# An antibody Fv against the helices and strand edge of a bacterial ABM domain

This site on a bacterial ABM domain-containing protein poses a mixed chemical problem. Its helices set acidic and polar side chains among leucines, while a neighboring strand offers both backbone groups and nonpolar surface. A binder has to cover the greasy parts while compensating the polar groups for the water they lose.

Target sequence: MILRGTTADFRGVELAFFRLKNDVSEAQLLAFSERVDNMFLANQEGLLARFLLRGNAGHYADVTFATTQTRAEEICQLWLSHVAAKAYLTLLDECSVDMSFWTRIG

Starting Fv: VH: QVQLVQSGAEVKKPGASVKVSCKASGYTSTDDDINWMRQAPGQGLEWMGWIGLEAGEKTYADKFQGRVTFTLDTSISTAYMELSRLRSDDTAVYYCARFRLLSPSGRALDIWGQGTLVTVSS VL: DVVMTQSPLSLPVTLGQPASISCRSSQSVVFGNRFKALHWYLQKPGQSPQLLIYEVSNRFSGVPDRFSGSGSGTDFTLKISRVEAEDVGVYYCMQTLKFPYTFGQGTKLEIK

Predicted starting complex, target first:
Amino acid sequence: MILRGTTADFRGVELAFFRLKNDVSEAQLLAFSERVDNMFLANQEGLLARFLLRGNAGHYADVTFATTQTRAEEICQLWLSHVAAKAYLTLLDECSVDMSFWTRIG
Amino acid sequence: QVQLVQSGAEVKKPGASVKVSCKASGYTSTDDDINWMRQAPGQGLEWMGWIGLEAGEKTYADKFQGRVTFTLDTSISTAYMELSRLRSDDTAVYYCARFRLLSPSGRALDIWGQGTLVTVSS
Amino acid sequence: DVVMTQSPLSLPVTLGQPASISCRSSQSVVFGNRFKALHWYLQKPGQSPQLLIYEVSNRFSGVPDRFSGSGSGTDFTLKISRVEAEDVGVYYCMQTLKFPYTFGQGTKLEIK
């Protein structure tokens, strides 16, 4: 989990919805997510908060709050360059992954 | 105006090691990383691995694991690739290239060094 | 490893005519609805590779608009609408979704 004191100033959000691959447990997801936080996301300028969420029927959401929508988009692209981030992505059902980007209006 | 300048050509005997340098001139970002590729004479491109510019995190292609080492000297903006236990089939031009965010939605190897010919012969 | 297969390997073209190069991957190089980790490079004779197209269809800065990229999943195409003398060289596709990153074999474009 990333949570900075300036989180209330967020103007951008990424919403990523997904399912896990059949052989992947939630415990594996949490362990890989912690490595992503520590080794990749903690270093990202403009990332204000991140939450990993469980929904119904095997659905998950990875939600990030950034200074701007553009910065959220940039951080999303940087996942492809980092070993811990790529490893996390291997746990996900690729076809189920739906990423969207939002600007705060209220 | 960013350039990657590599060290000069080298001739080595089998069993030796070689260390190729890649110096960045101009602006670089902590979001960037340096990738290493090689190209044997008359052949295609082969990825060897990468090293991140911020924390020095790295990945080696399995083929080179145990023989290649990437390092950084941030004080002189230089990345290094060292390949040990050289064989004749390691004769190739070795390239460094910058992997960089080109737009909010895209990254690629945008700047390549000029290449370093390493010849391994008895 | 993701195997990238280009076709054709040799492409003689008459000046001013269109050219098309295919790249097929052994696994998807697209992840979800957003990551499209397929790129095109040109290596002119005696030079380092240079970026043409990134993320399937985005032209790199300074690349003429006669170059375009398209495709999805495992099948990708680079097109040159009108070949010029400066387009001679070897074209490579590259995937950067999965380690190790891999290149196609190259397509040598020549003026006939």

All structures and binding effects described here are computed, and none has been measured. Binder residues carry H: or L: for the heavy or light chain, and target residues have no prefix. Numbering is sequential along each chain. Each mutant is made from, and compared with, the working design, the best one so far.

## The heavy-chain loops and CDR-L1

H:P104T with H:S105K, in CDR-H3, ranks higher than the start. H:Thr104 keeps proline's contact with Glu73 but not Thr70, and H:Lys105 only grazes Q77's side of the site, where serine made a backbone hydrogen bond to Gln77. These thinner contacts do not explain the gain, and neither swap can be credited alone. Both enter the working design.

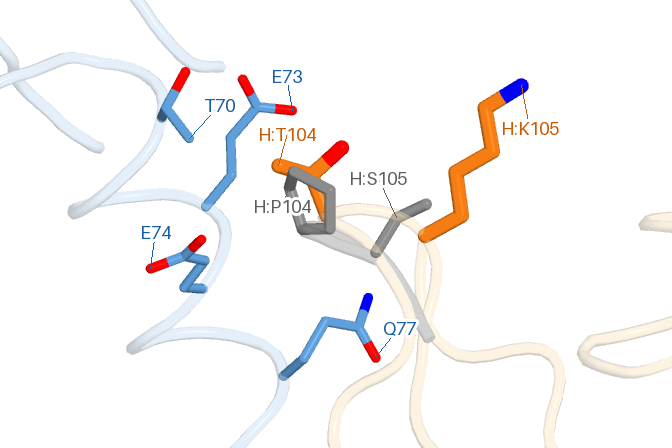
H:P104T and H:S105K near Thr70, Glu73, Glu74 and Gln77, with old side chains gray, new ones orange and target residues blue. The close-ups each come from a single predicted structure, whose polar contacts are dashed; only those that persist from model to model count as bonds in the text.

H:E54Y, in CDR-H2, brings a large predicted loss. The glutamate only brushes Asn43, whereas tyrosine lies against Glu45, Gly46 and Arg71 and hydrogen-bonds to Thr67. The binder shifts, separating H:Trp50 from Ser81 and H:Leu101 from Gln77. The ring's new contacts probably come at the expense of the fit elsewhere.

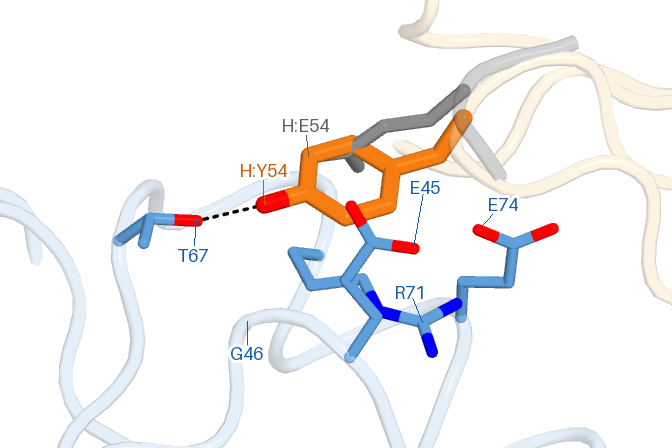
H:E54Y near Glu45, Gly46, Thr67 and Arg71, with the old binder laid onto the new pose.

The CDR-L1 pair L:F31Y and L:R34G ranks far lower. In the working design, L:Phe31 rests on Leu89, Leu92, Glu94 and Val97, while L:Arg34 covers Met99 and Phe101 and forms a salt bridge with Glu73. The mutant cannot be placed reliably. A hydroxyl in a largely nonpolar patch, the missing arginine, or both could be responsible.

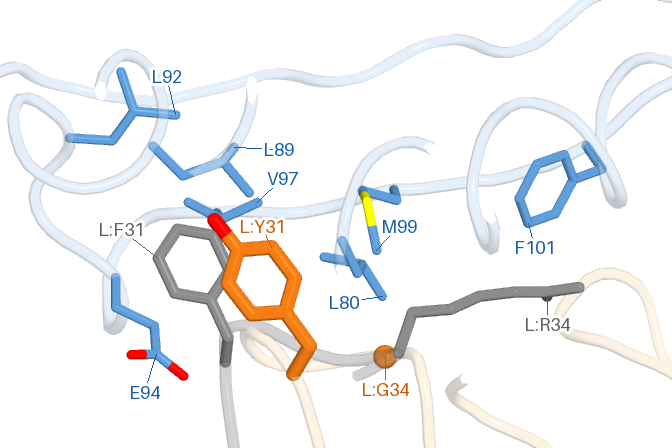
L:F31Y and L:R34G with Leu89, Leu92, Val97, Met99 and Phe101.

H:A55D, in CDR-H2, is expected to help and is carried forward. Neither alanine nor aspartate holds a steady contact with the target. L:Phe31 gains contact with Met99 elsewhere, but the contacts offer no direct explanation.

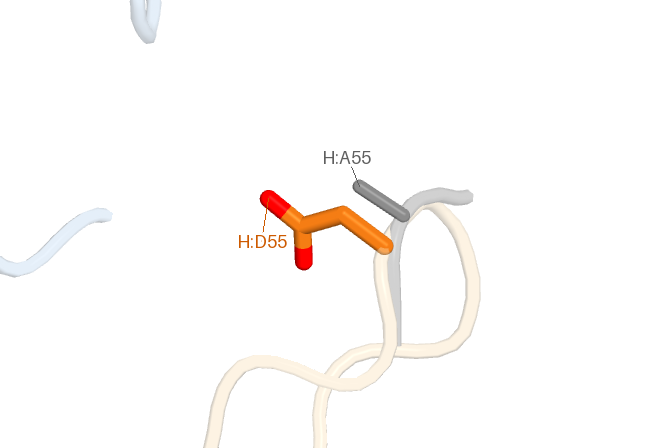
H:A55D, with no target residue close enough to draw.

Combining H:D31L in CDR-H1 with H:T104K makes predicted affinity much lower. H:Asp31 sits against Leu78, while leucine only skims it and Gln44. H:Lys104 forms a salt bridge with Glu73 but gives up threonine's Thr70 contact and backbone hydrogen bond to Gln77. The new charge pair apparently does not repay these losses.

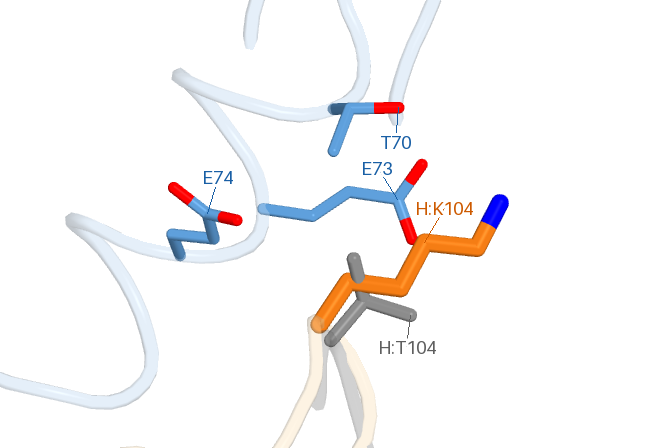
H:T104K beside Thr70, Glu73 and Glu74.

## The surface around Gln77 and Leu80

The calculation disfavors L:L97E, in CDR-L3. The backbone hydrogen bond to Lys86 survives, but leucine's packing against Leu80 is gone and the new carboxylate lies near Glu94. Charge repulsion and lost nonpolar contact are both plausible costs.

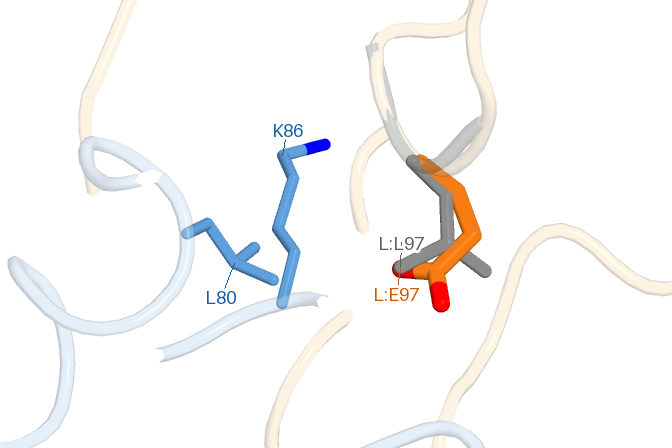
L:L97E beside Leu80 and Lys86.

H:R107D, in CDR-H3, ranks lower. Arginine lies along Leu78 and Ser81, whereas aspartate hydrogen-bonds to Gln77 and Ser81. Neighboring contacts rearrange, with H:Thr104 losing its bond to Gln77 and L:Leu97 leaving Leu80. The new hydrogen bonds may not cover the cost of stripping water from a short, charged side chain.

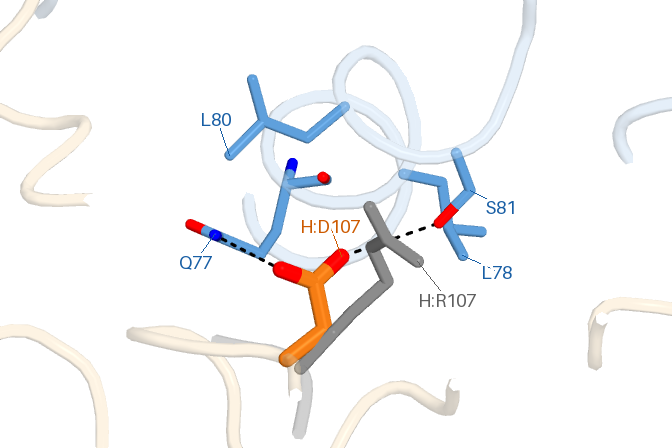
H:R107D among Gln77, Leu78, Leu80 and Ser81.

Together, L:G32I and L:F35L in CDR-L1 are expected to hurt badly. L:Gly32 normally bonds backbone to backbone with Glu94, and L:Phe35 spans Cys76, Gln77, Leu80, Leu89 and Met99. No dependable binding geometry emerges for the mutant. Isoleucine may restrict a backbone shape that glycine allows, and leucine may underfill the ring's space, but the effects cannot be separated.

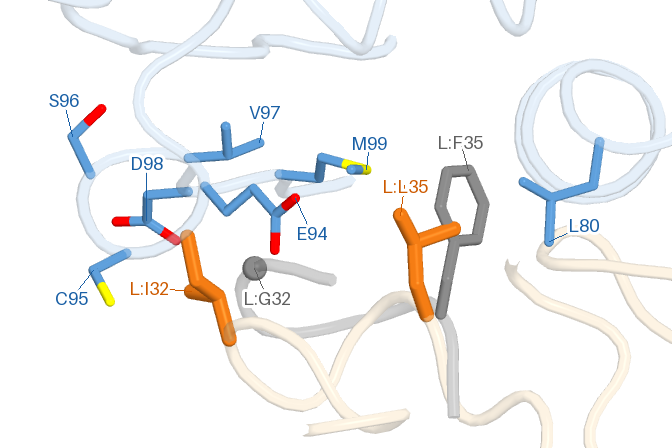
L:G32I and L:F35L laid onto the earlier pose, near Leu80, Glu94, Val97 and Met99.

H:R107I gives a predicted gain and joins the working design. Isoleucine trades arginine's contacts with Leu78 and Ser81 for packing against Gln77 and Leu80. Elsewhere, H:Trp50 gains His82 and Val83, and H:Asp31 bonds to Gln44, although L:Arg34 loses its salt bridge. A compact hydrocarbon seems to suit this spot better than either charged residue, probably because it covers Leu80 without burying a charge.

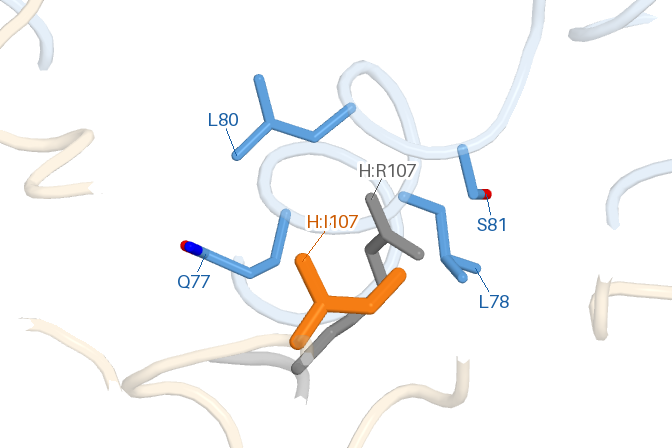
H:R107I among Gln77, Leu78, Leu80 and Ser81.

## From Asn43 across to the strand edge

Predicted affinity is lower with H:E54P. In the current working design, H:Glu54 touches Asn43 and hydrogen-bonds to it. Proline has no polar side chain to do the same and hardly reaches it, while H:Asp31 loses Gln44 and Leu78. This edge of the interface appears to loosen.

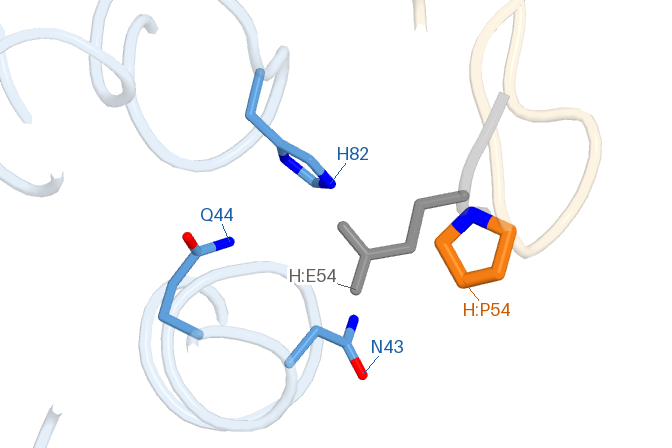
H:E54P near Asn43, Gln44 and His82.

L:N33M, in CDR-L1, is strongly disfavored by the calculation. L:Asn33 pairs its backbone with that of Val97 and hydrogen-bonds to Asp98 and the Met99 backbone. The mutant's placement is uncertain, but methionine lacks the amide that probably secures the loop along this strand.

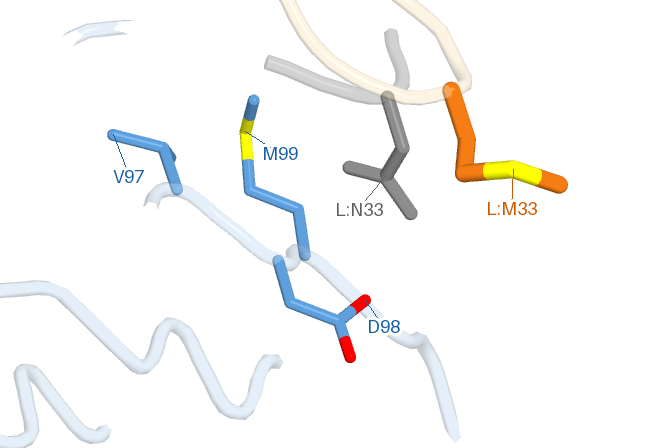
L:N33M laid onto the earlier pose, beside Val97, Asp98 and Met99.

H:I107F ranks far lower. Phenylalanine keeps Gln77 but contacts Leu78 and Ser81 in place of Leu80, and both L:Arg34 and L:Glu55 lose their hydrogen bonds to Gln77. Nonpolar character alone seems insufficient, since the larger ring may disturb the polar partners around it.

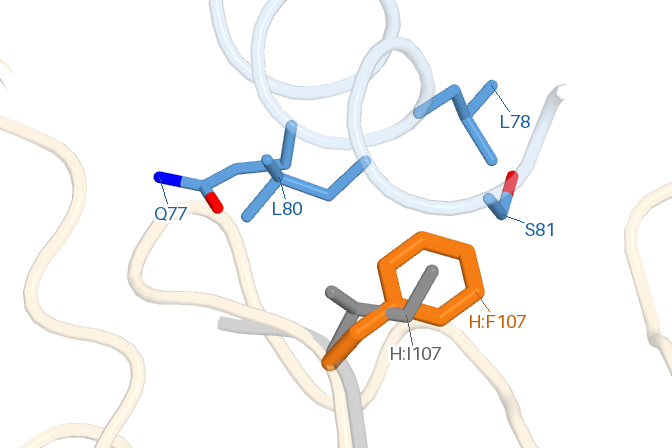
H:I107F among Gln77, Leu78, Leu80 and Ser81.

L:R34W produces a predicted loss. Arginine bonds to Gln77 and rests on Met99 and Phe101. Tryptophan keeps Met99 but otherwise turns to Cys76, Trp79, Leu89 and Val97, while L:Phe35 loses Gln77 and Met99. The indole may be competing with its neighbor for the same surface.

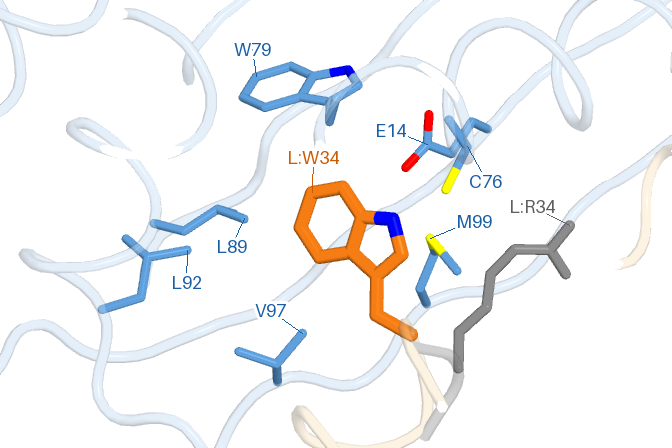
L:R34W with Cys76, Trp79, Leu89, Val97 and Met99.

With L:N33W, predicted affinity is much lower. Asparagine's bonds along Val97, Asp98 and Met99 give way to a complex too uncertain to interpret. As with methionine, added bulk appears to be no substitute for a small side chain that can hydrogen-bond to the strand.

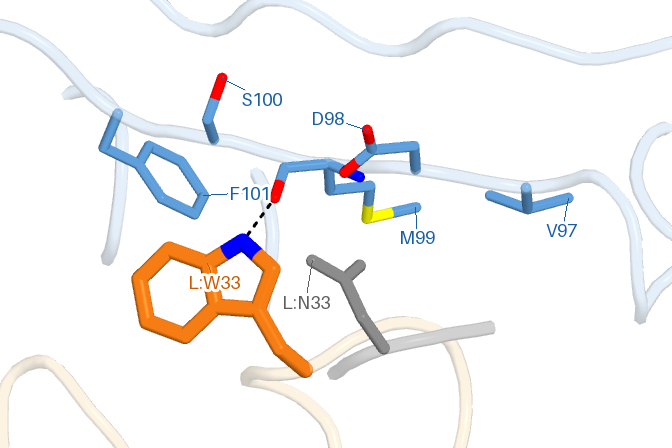
L:N33W beside the target stretch from Val97 to Phe101.

L:F31K is expected to hurt severely. Phenylalanine covers the patch formed by Leu89, Leu92, Glu94 and Val97, and with lysine the binder has no convincing docked arrangement. Although Glu94 could offer an opposite charge, the patch seems to call for a broad nonpolar face.

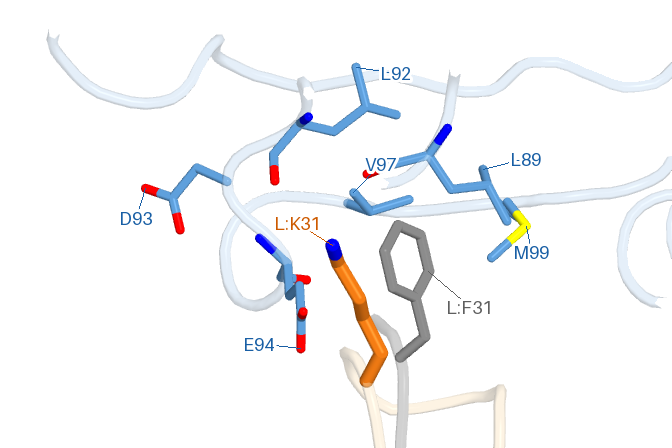
L:F31K laid onto the earlier pose, near Leu89, Leu92, Glu94 and Val97.

## Polar contacts at Ser81, Glu94 and Gln77

H:D31L with H:D33N, in CDR-H1, ranks about the same and is not kept. H:Leu31 gives up aspartate's contacts with Gln44 and Leu78, while H:Asn33 replaces packing against Ser81 with a hydrogen bond to its backbone. The swaps may offset each other, or both may matter little. This hints that H:T104K contributed to the earlier loss with H:D31L, though no mutant isolates it.

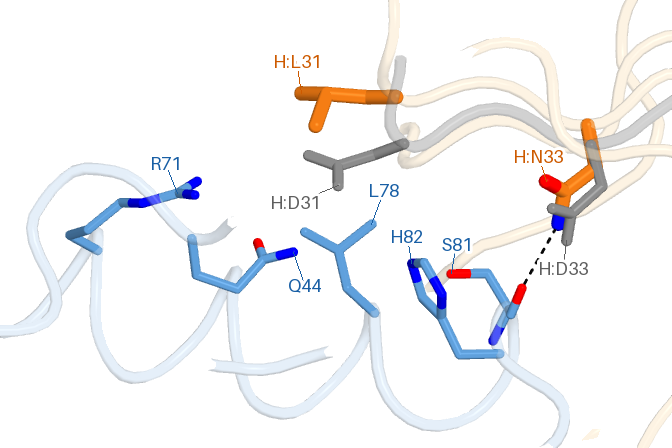
H:D31L and H:D33N with Gln44, Arg71, Leu78, Ser81 and His82.

L:K98H, in CDR-L3, leaves predicted affinity essentially unchanged, and lysine stays. Its salt bridge to Glu94 becomes a glancing contact with histidine. The bridge therefore seems to add little, as is common when water competes for both charges.

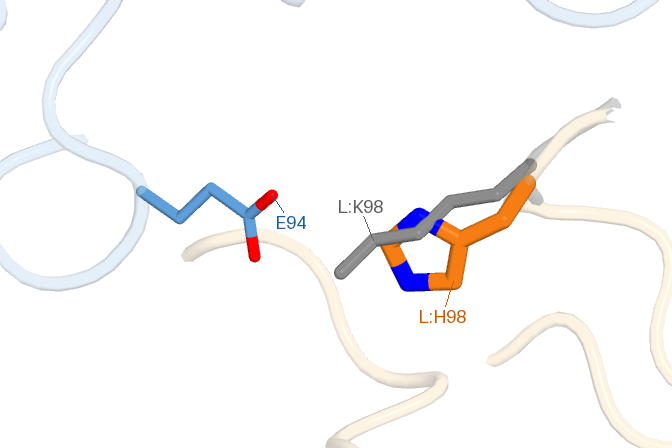
L:K98H beside Glu94.

H:G106Y in CDR-H3, paired with L:R34E, brings a large predicted loss. H:Gly106 scarcely meets Gln77, while L:Arg34 bonds to it and covers Met99 and Phe101. The mutant has no trustworthy modelled position. Tyrosine could crowd the helix and glutamate could repel Glu73, but neither can be blamed alone.

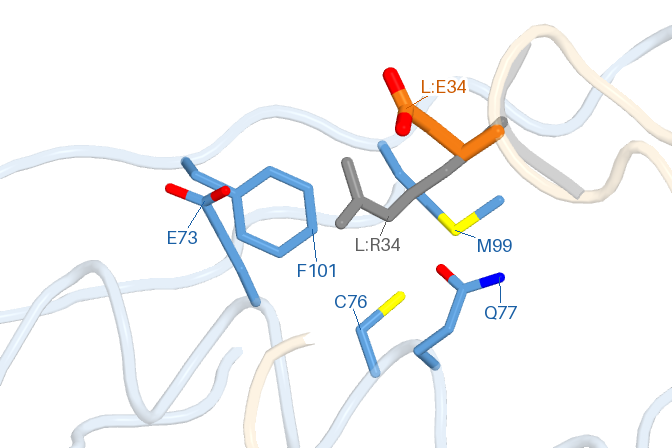
L:R34E laid onto the earlier pose, near Glu73, Gln77, Met99 and Phe101.

## The whole interface

The best design carries H:A55D, H:P104T, H:S105K and H:R107I, with the light chain unchanged. It ranks far higher than the start, and its interface is predicted with confidence.

Final Fv: VH: QVQLVQSGAEVKKPGASVKVSCKASGYTSTDDDINWMRQAPGQGLEWMGWIGLEDGEKTYADKFQGRVTFTLDTSISTAYMELSRLRSDDTAVYYCARFRLLSTKGIALDIWGQGTLVTVSS VL: DVVMTQSPLSLPVTLGQPASISCRSSQSVVFGNRFKALHWYLQKPGQSPQLLIYEVSNRFSGVPDRFSGSGSGTDFTLKISRVEAEDVGVYYCMQTLKFPYTFGQGTKLEIK

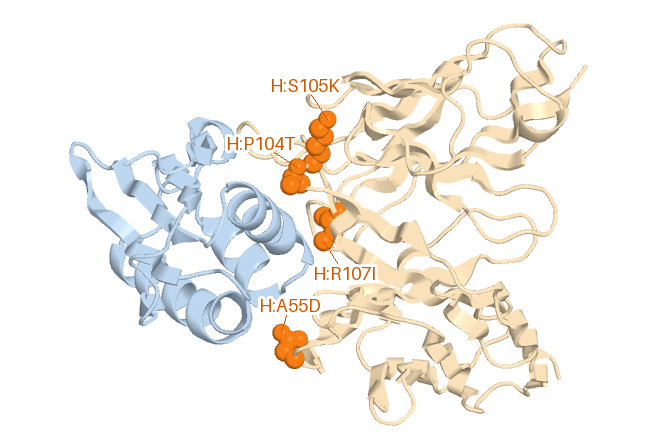
The final complex, with the target pale blue, the binder pale orange and side chains that differ from the start as orange spheres.

The predictions favor an intact CDR-L1 along the strand edge. The clearest preferences are a nonpolar ring at L:Phe31 and a small hydrogen-bonding amide at L:Asn33. L:Arg34, which combines reach with a polar tip, is preferred to tryptophan. L:Gly32 and L:Phe35 also look worth keeping, though they are tested only together.

On the helical face, the calculation favors aliphatic side chains at H:Ile107 and L:Leu97, with hydrogen-bond partners preserved around Gln77 and H:Glu54 facing Asn43. H:Trp50 and L:Tyr101 also contact this face but remain untested. H:Asp55 and the pair H:Thr104 and H:Lys105 are favored without a clear structural reason, while L:Lys98 tolerates histidine.

The predictions argue against charge at H:107 or L:31, an acid at L:97 near Glu94, proline at H:54, and bulky rings at H:54, H:107, L:33 or L:34. They favor side chains that fit the available space and leave their neighbors' hold on the target largely intact.